User: The target is a bacterial STAS domain-containing protein.

Target sequence: MKVITFGDIMDGGRSVFTSVATLDGARLKVAFEGEIRIDNPHKHLGRYLEELAEALADAEVEETLLDFTALRFCNSNGFYIIMDLTEAVYENTEGPVTVRRLREDDWQQETLAILIDIDEDPIRERTTFLDIDADET

Starting binder: SERERERRRRELWPKIVDVKADVNEGIYDFRKENKDKLPPEEIEAAVARMREEGERIIEQLRKQQ

Folding the sequences together gives this model.
């Protein structure tokens, strides 16, 4: 099992966001947690994306879980982080992708599909949304 | 053409994302500030208005292509 963490984006000296990629055999899980309120995401994102891409290049991922159920809030920079992270996953893996999202969260229901670019055939064909109630997380 | 449609979509996409993010942040802040101050029906009506305004802006952006 390999764990890659992108969570030490600092705003005012504290971490406000965590993304953890867990690679266990042929199964990838990417989970998002906390609140994304950052001003300069590109400053930190490049290294995380490089580490993730390198790990995925060495793995033969057969199934992926993207888990947004612990993400409490997301600003525009957070949306761009999600876009870049999910793009890296789709570009560097094969097989089905399950996206877990909160049923009661408006942006996860309405916008998350836009962020992952669901209208593109390769993405749409691989992706299944799994809606979860907040008390089941 | 398909390439030109894709290029316009890529140029428009960040702008749509920004509108969605602004609406999402506004709704979150509104709910947090007013959850103990307003009846739920008033909160949901205000939230619906915020979503409608966002959709109007997005529709205008789509027409500028």
């Amino acid at each position: 099992m390999k764990v890659i963490t992108f969570g030490d984006i600092m705003d005012g000296g504290r971490s406000v966001f965590t993304s953890v990629a867990t690679l266990d055999g042929a199964r990838l899980k990417v989970a998002f947690e906390g609140e994304i309120r950052i001003d300069n995401p590109h400053k930190h994102l490049g290294r995380y994306l490089e580490e993730l891409a390198e790990a995925l290049a060495d793995a033969e991922v057969e199934e992926t879980l993207l888990d947004f159920t612990a993400l409490r809030f997301c600003n525009s920079n957070g949306f761009y982080i999600i876009m870049d992270l999910t793009e890296a996953v789709y570009e560097n893996t094969e097989g089905p992708v399950t996206v877990r999202r909160l049923r009661e969260d408006d942006w996860q229901q309405e916008t998350l599909a836009i962020l992952i670019d669901i209208d593109e055939d390769p993405i749409r064909e691989r992706t299944t949304f799994l809606d979860i109630d907040a008390d089941e997380t | 053409s398909e390439r030109e449609r894709e290029r316009r979509r890529r140029e428009l996409w960040p702008k749509i994302v920004d509108v969605k993010a602004d609406v999402n942040e506004g709704i979150y802040d509104f709910r947090k500030e007013n959850k103990d101050k307003l009846p739920p029906e008033e909160i949901e009506a205000a939230v619906a208005r915020m979503r409608e305004e966002g959709e109007r802006i997005i529709e205008q952006l789509r027409k500028q292509q």

Model: Every structure and every effect on binding here comes from a computed prediction of the interface, not from a measurement.

User: The first mutant combines N24S and R51E. Binder N24 hydrogen-bonds to the target's C74 backbone and touches F79 and W107, while binder R51 forms salt bridges with target D106 and E110. Is the pair harmful or helpful to the complex?

Model: Harmful, by prediction, so the starting design remains the current lead. The mutant cannot be placed reliably on the target. Putting a negative charge beside two acidic residues is a plausible cause, though the shorter serine may also contribute.

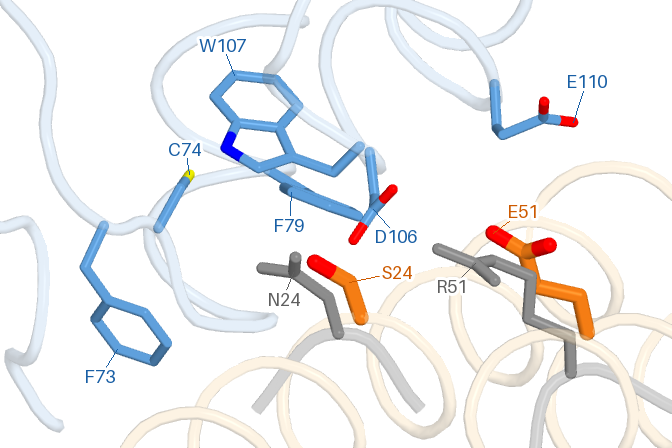
N24S and R51E near target C74, F79, D106, W107 and E110, with old side chains gray, new ones orange and target residues blue. These views use one predicted model apiece and draw its polar contacts as dashes; only those that persist from model to model count as bonds in the text.

User: Binder E25 rests against target F73. What does E25R do to binding?

Model: It weakens predicted binding and is dropped. The binder's position becomes uncertain, leaving no new contacts to interpret. Target R37 lies nearby and may repel a second arginine.

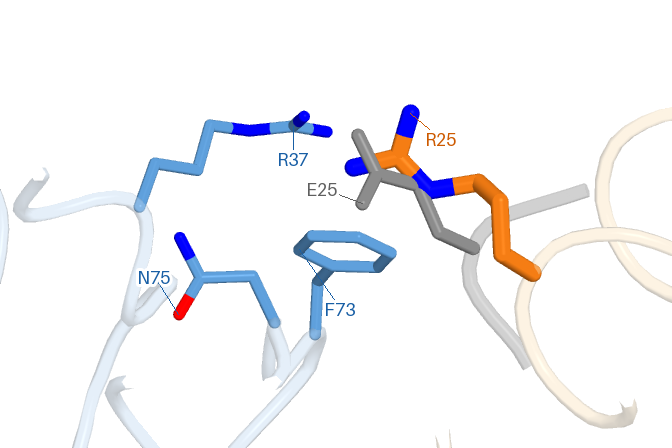
E25R beside target R37, F73 and N75.

User: Binder A21 touches target S76 and F79, while E25 meets target F73 and R51 pairs with target D106 and E110. True or false: A21S, E25N and R51K together strengthen binding.

Model: False; modelled binding gets weaker, and the current lead stays. No dependable arrangement emerges, so contacts cannot show which mutation is responsible.

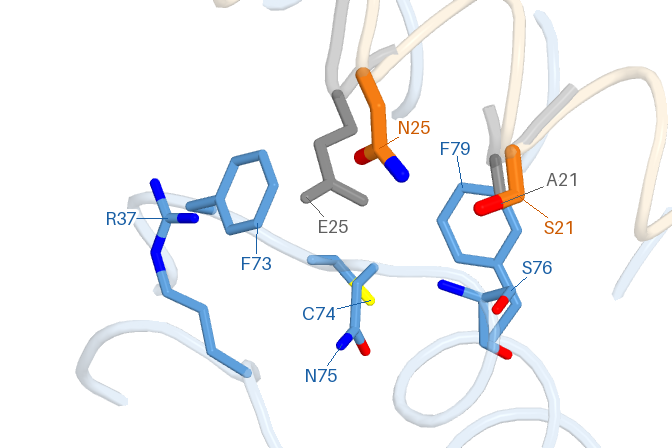
A21S and E25N with target R37, F73, S76 and F79.

User: W13, on the binder's first helix, lies against target M83, I114, L115 and D117 and hydrogen-bonds to the I114 backbone. After W13R, does binding go down?

Model: No, it is predicted to go up, and this mutant becomes the current lead. R13 hydrogen-bonds to the backbones of target I114 and L115 and forms a salt bridge with D117. Arginine probably suits this spot, where a helix gives way to a loop, because it can engage both backbone carbonyls and an acidic side chain.

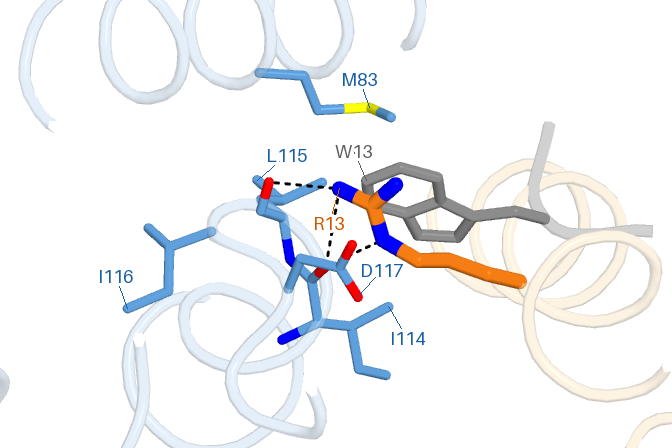
W13R among target M83, I114, L115 and D117.

User: Binder K20 now pairs with target E110 and touches T111, and binder N24 still meets target C74, F79 and W107. Is binding worse or better with K20Y and N24Y?

Model: Better in the prediction, so both are carried forward. Y20 lies against target E110, T111 and I114, while Y24 contacts target D106, W107 and T111 and hydrogen-bonds to E110. Binder R13 and V17 also gain contact with target I114. The rings seem to cover this helical surface well enough to outweigh the lost salt bridge and backbone bond, though neither can be credited alone.

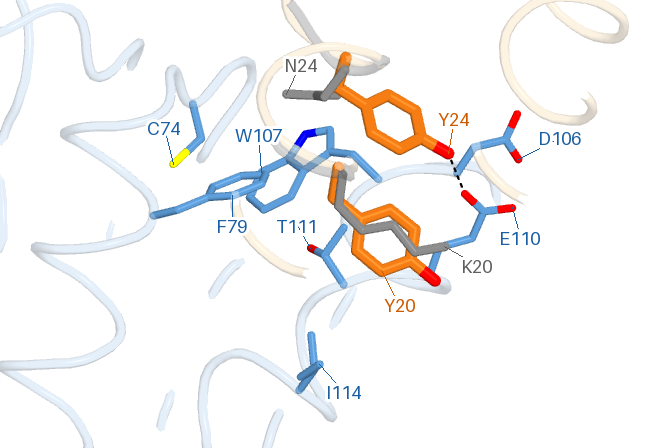
K20Y and N24Y with target D106, W107, E110, T111 and I114.

User: The next mutant pairs Y24N with Y28D. Binder Y24 has those contacts around target W107, and binder Y28 hydrogen-bonds to target E35 while leaning on it, R37 and F73. Is this harmful or helpful?

Model: Harmful, with a large predicted loss, so both tyrosines stay. N24 returns to target C74, F79 and W107. D28 touches target F73 and forms a salt bridge with R37 but loses E35. The new charge pair apparently cannot make up for removing two broad rings.

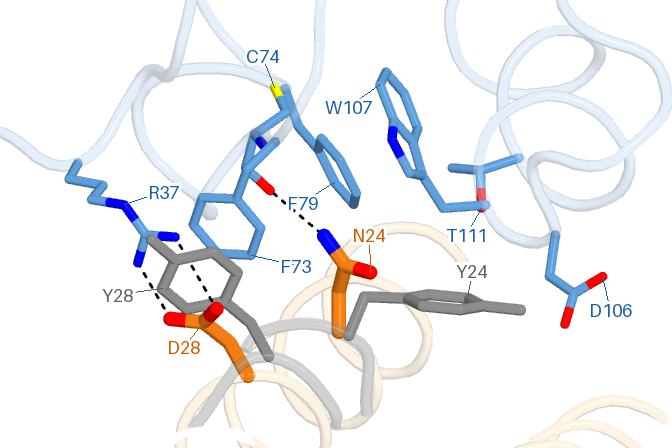
Y24N and Y28D near target R37, F73, C74, F79 and W107.

User: Binder R13 holds target I114, L115 and D117, P14 only grazes target Y80, and Y20 covers target E110, T111 and I114. What do R13L, P14M and Y20I do to binding?

Model: They weaken computed binding greatly, and none is kept. L13 touches target M83, I114 and D117, M14 reaches target Y80 and M83, and I20 meets target F79, T111 and I114. Losing arginine's hydrogen bonds and salt bridge probably matters, but the three effects are entangled.

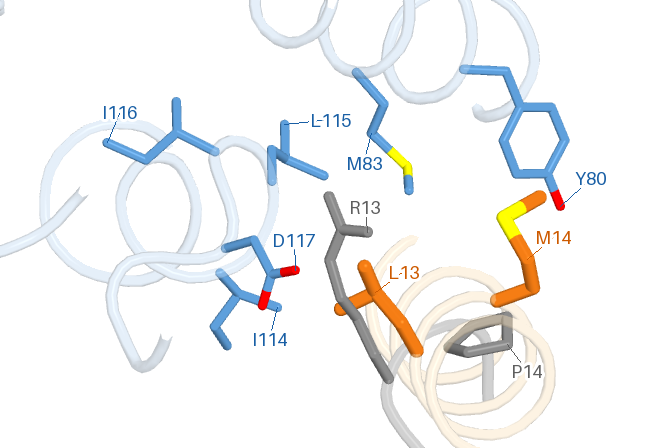
R13L and P14M with target Y80, M83, I114 and D117.

User: Binder E6 makes no lasting target contact, whereas Y20 sits on target E110, T111 and I114. True or false: E6R with Y20E strengthens binding.

Model: False; predicted binding gets much weaker, and the current lead stands. E20 retains only target T111, adding a hydrogen bond there, and binder R13, I16 and V17 lose their packing against target I114. Replacing a ring with a negative charge near target E110 is the likelier cause, although E6R is not tested separately.

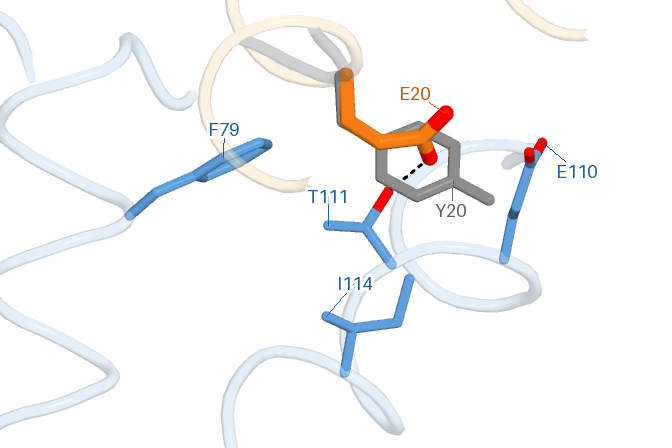
Y20E beside target F79, E110, T111 and I114.

User: Binder R10 has no stable partner on the target, P14 skims target Y80, and A21 touches target S76 and F79. After R10Q, P14F and A21G, does binding go down?

Model: No, modelled binding goes up, and all three enter the current lead. Q10 hydrogen-bonds to target D117, F14 settles against target Y80 and M83, and G21 keeps only faint contact with alanine's partners. Binder E25 gains a salt bridge with target R37, though binder E6 now sits near the like-charged target D117. The added bonds and packing may explain the gain, with glycine perhaps allowing a closer fit.

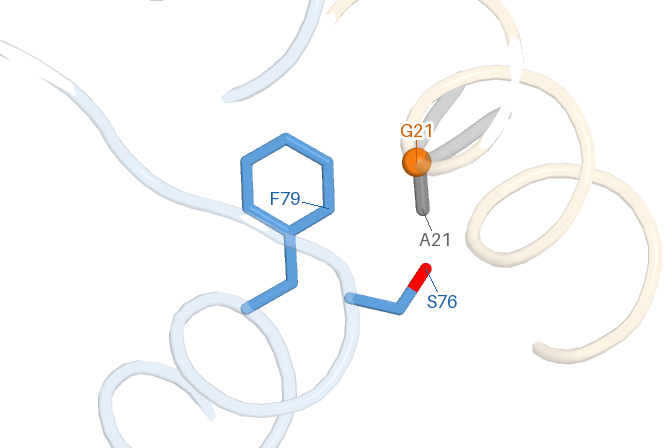
A21G facing target S76 and F79.

User: Binder R13 still bonds to the backbones of target I114 and L115 and pairs with D117. Is binding worse or better with R13M?

Model: Worse, by prediction, so arginine stays. M13 touches target M83 and D117 without those polar bonds, and binder Q10 loses its hydrogen bond to D117. Together with W13R, this suggests the site values charge and hydrogen bond donors over hydrophobic bulk.

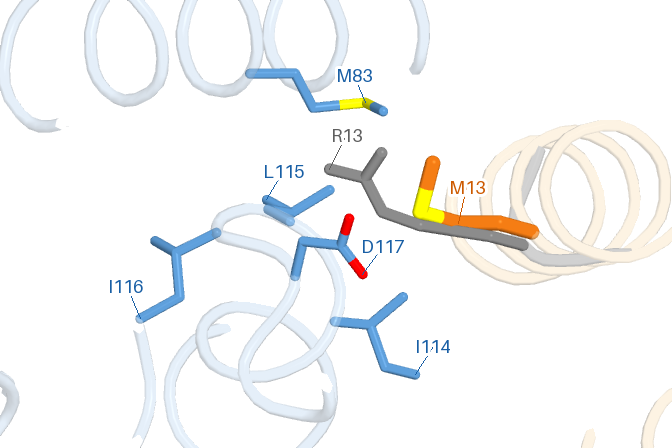
R13M among target M83, I114, L115 and D117.

User: Binder R9 forms a salt bridge with target D117, and binder V17 nestles among target F79, M83 and L115. Are R9Y and V17Q together harmful or helpful?

Model: Very harmful in the model, and neither is kept. Y9 touches and hydrogen-bonds to target D117, while Q17 keeps valine's neighbours. The likely costs are a lost charge pair and a polar amide in a hydrophobic patch, in unknown proportions.

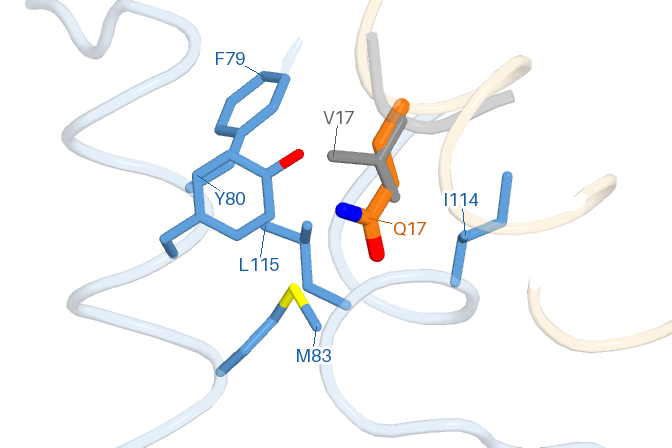
V17Q with target F79, M83 and L115.

User: Binder R9 and R13 both pair with target D117, and binder D29 just brushes target R37. What do R9K, R13D and D29L do to binding?

Model: They sharply weaken predicted binding, leaving the current lead unchanged. K9 preserves its salt bridge and touches target D119, and L29 has no consistent contact. D13 touches target I114 but loses the backbone bonds and brings a negative charge close to D117. That reversal is the most plausible cause, though it is not isolated.

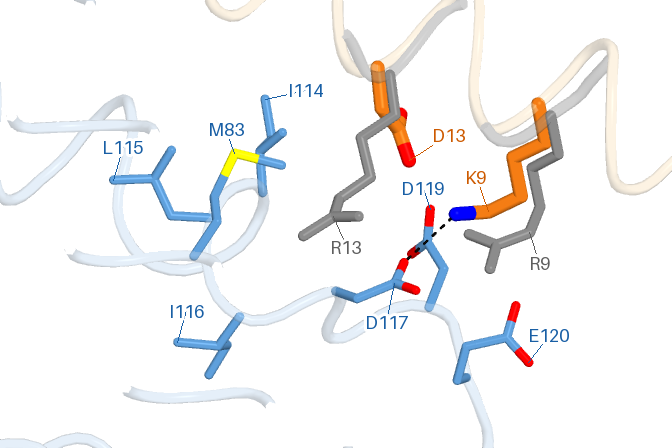
R13D and R9K near target I114, L115, D117 and D119.

User: Binder F14 rests on target Y80 and M83. True or false: F14L strengthens binding.

Model: False; computed binding is essentially unchanged, and the current lead keeps F14. Leucine hardly reaches either residue, while binder Y24 regains contact with target T111. The aromatic packing at position 14 therefore seems dispensable.

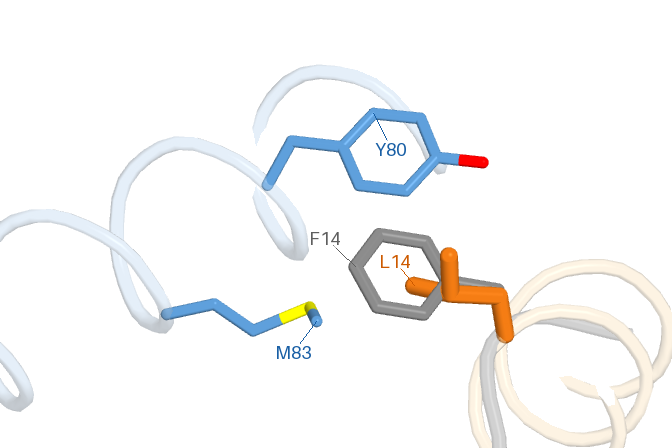
F14L beside target Y80 and M83.

User: Binder R9 pairs with target D117, E25 pairs with target R37 and touches F73, and Y28 contacts target E35, R37 and F73. After R9K, E25W and Y28H, does binding go down?

Model: Yes, it is predicted to fall steeply, and the mutant is dropped. Its placement is too uncertain to assign contacts. Disturbing the salt bridge and hydrogen bond to these target loops could be responsible, but R9K may contribute.

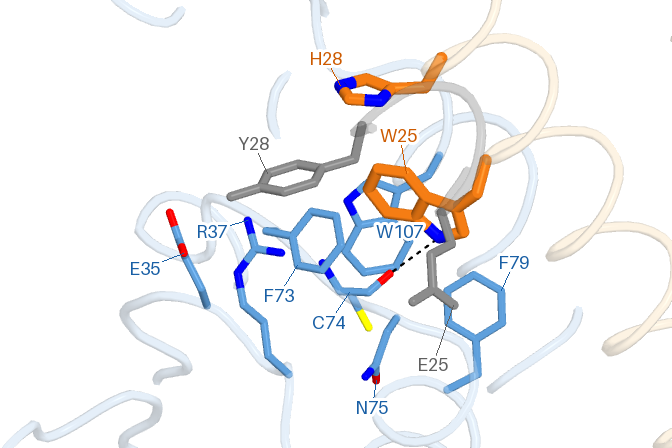
E25W and Y28H with target E35, R37 and F73.

User: Binder V17 sits against target F79, M83 and L115. Is binding worse or better with V17M alone?

Model: Worse in the prediction, so valine stays. M17 keeps target M83 and L115 and reaches Y80 and I114, but loses F79, and binder I16 comes away from target I114. Hydrophobicity alone seems insufficient here, and compact, branched valine probably fits the space better.

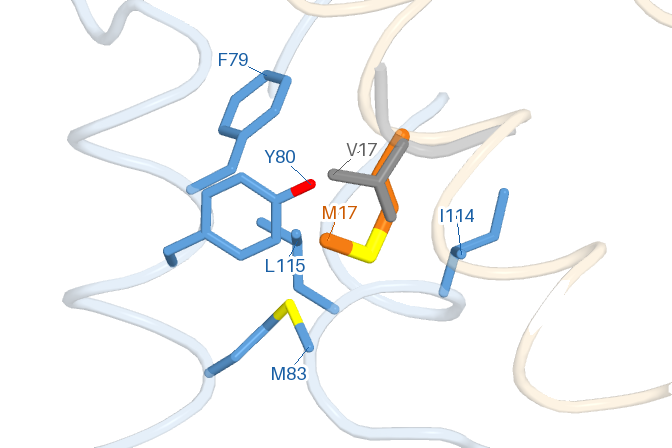
V17M among target F79, Y80, M83, I114 and L115.

User: Binder Y20 touches target E110 and T111, and binder Y24 contacts target D106 and W107 while hydrogen-bonding to E110. Is combining Y20F and Y24I harmful or helpful?

Model: Harmful, by a wide predicted margin, so neither is kept. F20 retains tyrosine's partners and adds target F79. I24 meets target F73, F79 and W107, giving up D106 and the bond to E110. Losing tyrosine's reach at position 24 is a likely reason, though the hydroxyl at 20 could matter too.

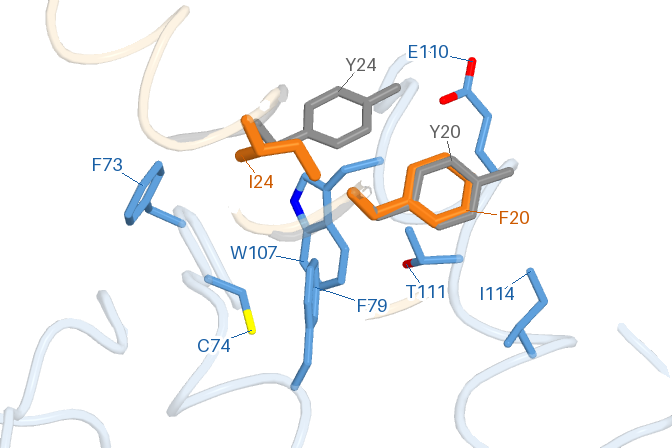
Y20F and Y24I near target F73, F79, W107, E110 and T111.

User: Which design is best overall?

Model: The current lead, carrying R10Q, W13R, P14F, K20Y, A21G and N24Y. It is predicted to bind far better than the start, with a confidently modelled interface.

Final binder: SERERERRRQELRFKIVDVYGDVYEGIYDFRKENKDKLPPEEIEAAVARMREEGERIIEQLRKQQ

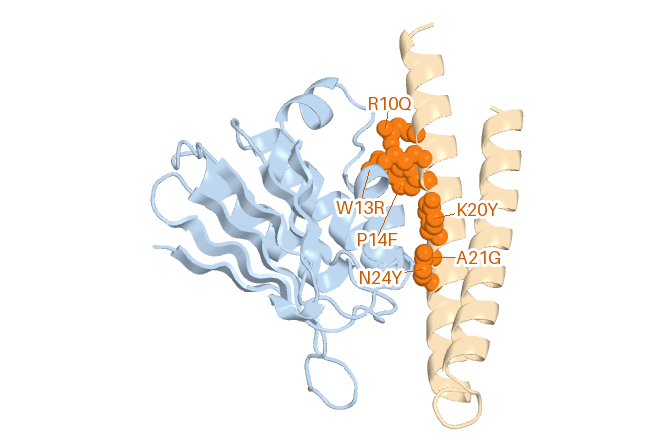
The whole final complex, with the target pale blue, the binder pale orange and side chains that differ from the start as orange spheres.

User: What does this target want from a binder?

Model: The predictions favor one helix that matches several kinds of surface. At one end, binder R9, Q10 and R13 surround target D117, with the clearest evidence for arginine at 13, which also bonds to the target backbone. In the middle, position 17 suits a compact hydrophobic residue against target F79, M83 and L115, while 14 accepts phenylalanine or leucine.

Further along, they favor tyrosines at 20 and 24 against the target helix spanning D106 to T111, and glutamate at 25 with tyrosine at 28 against target E35, R37 and F73. R51, on the binder's second helix, complements target D106 and E110. Support for the tyrosines and R51 comes from combined mutations, so their individual importance is less certain.

The predictions argue against acidic residues facing target D117, D106 or E110, arginine at 25, longer or polar side chains at 17, and trading the tyrosines for smaller residues.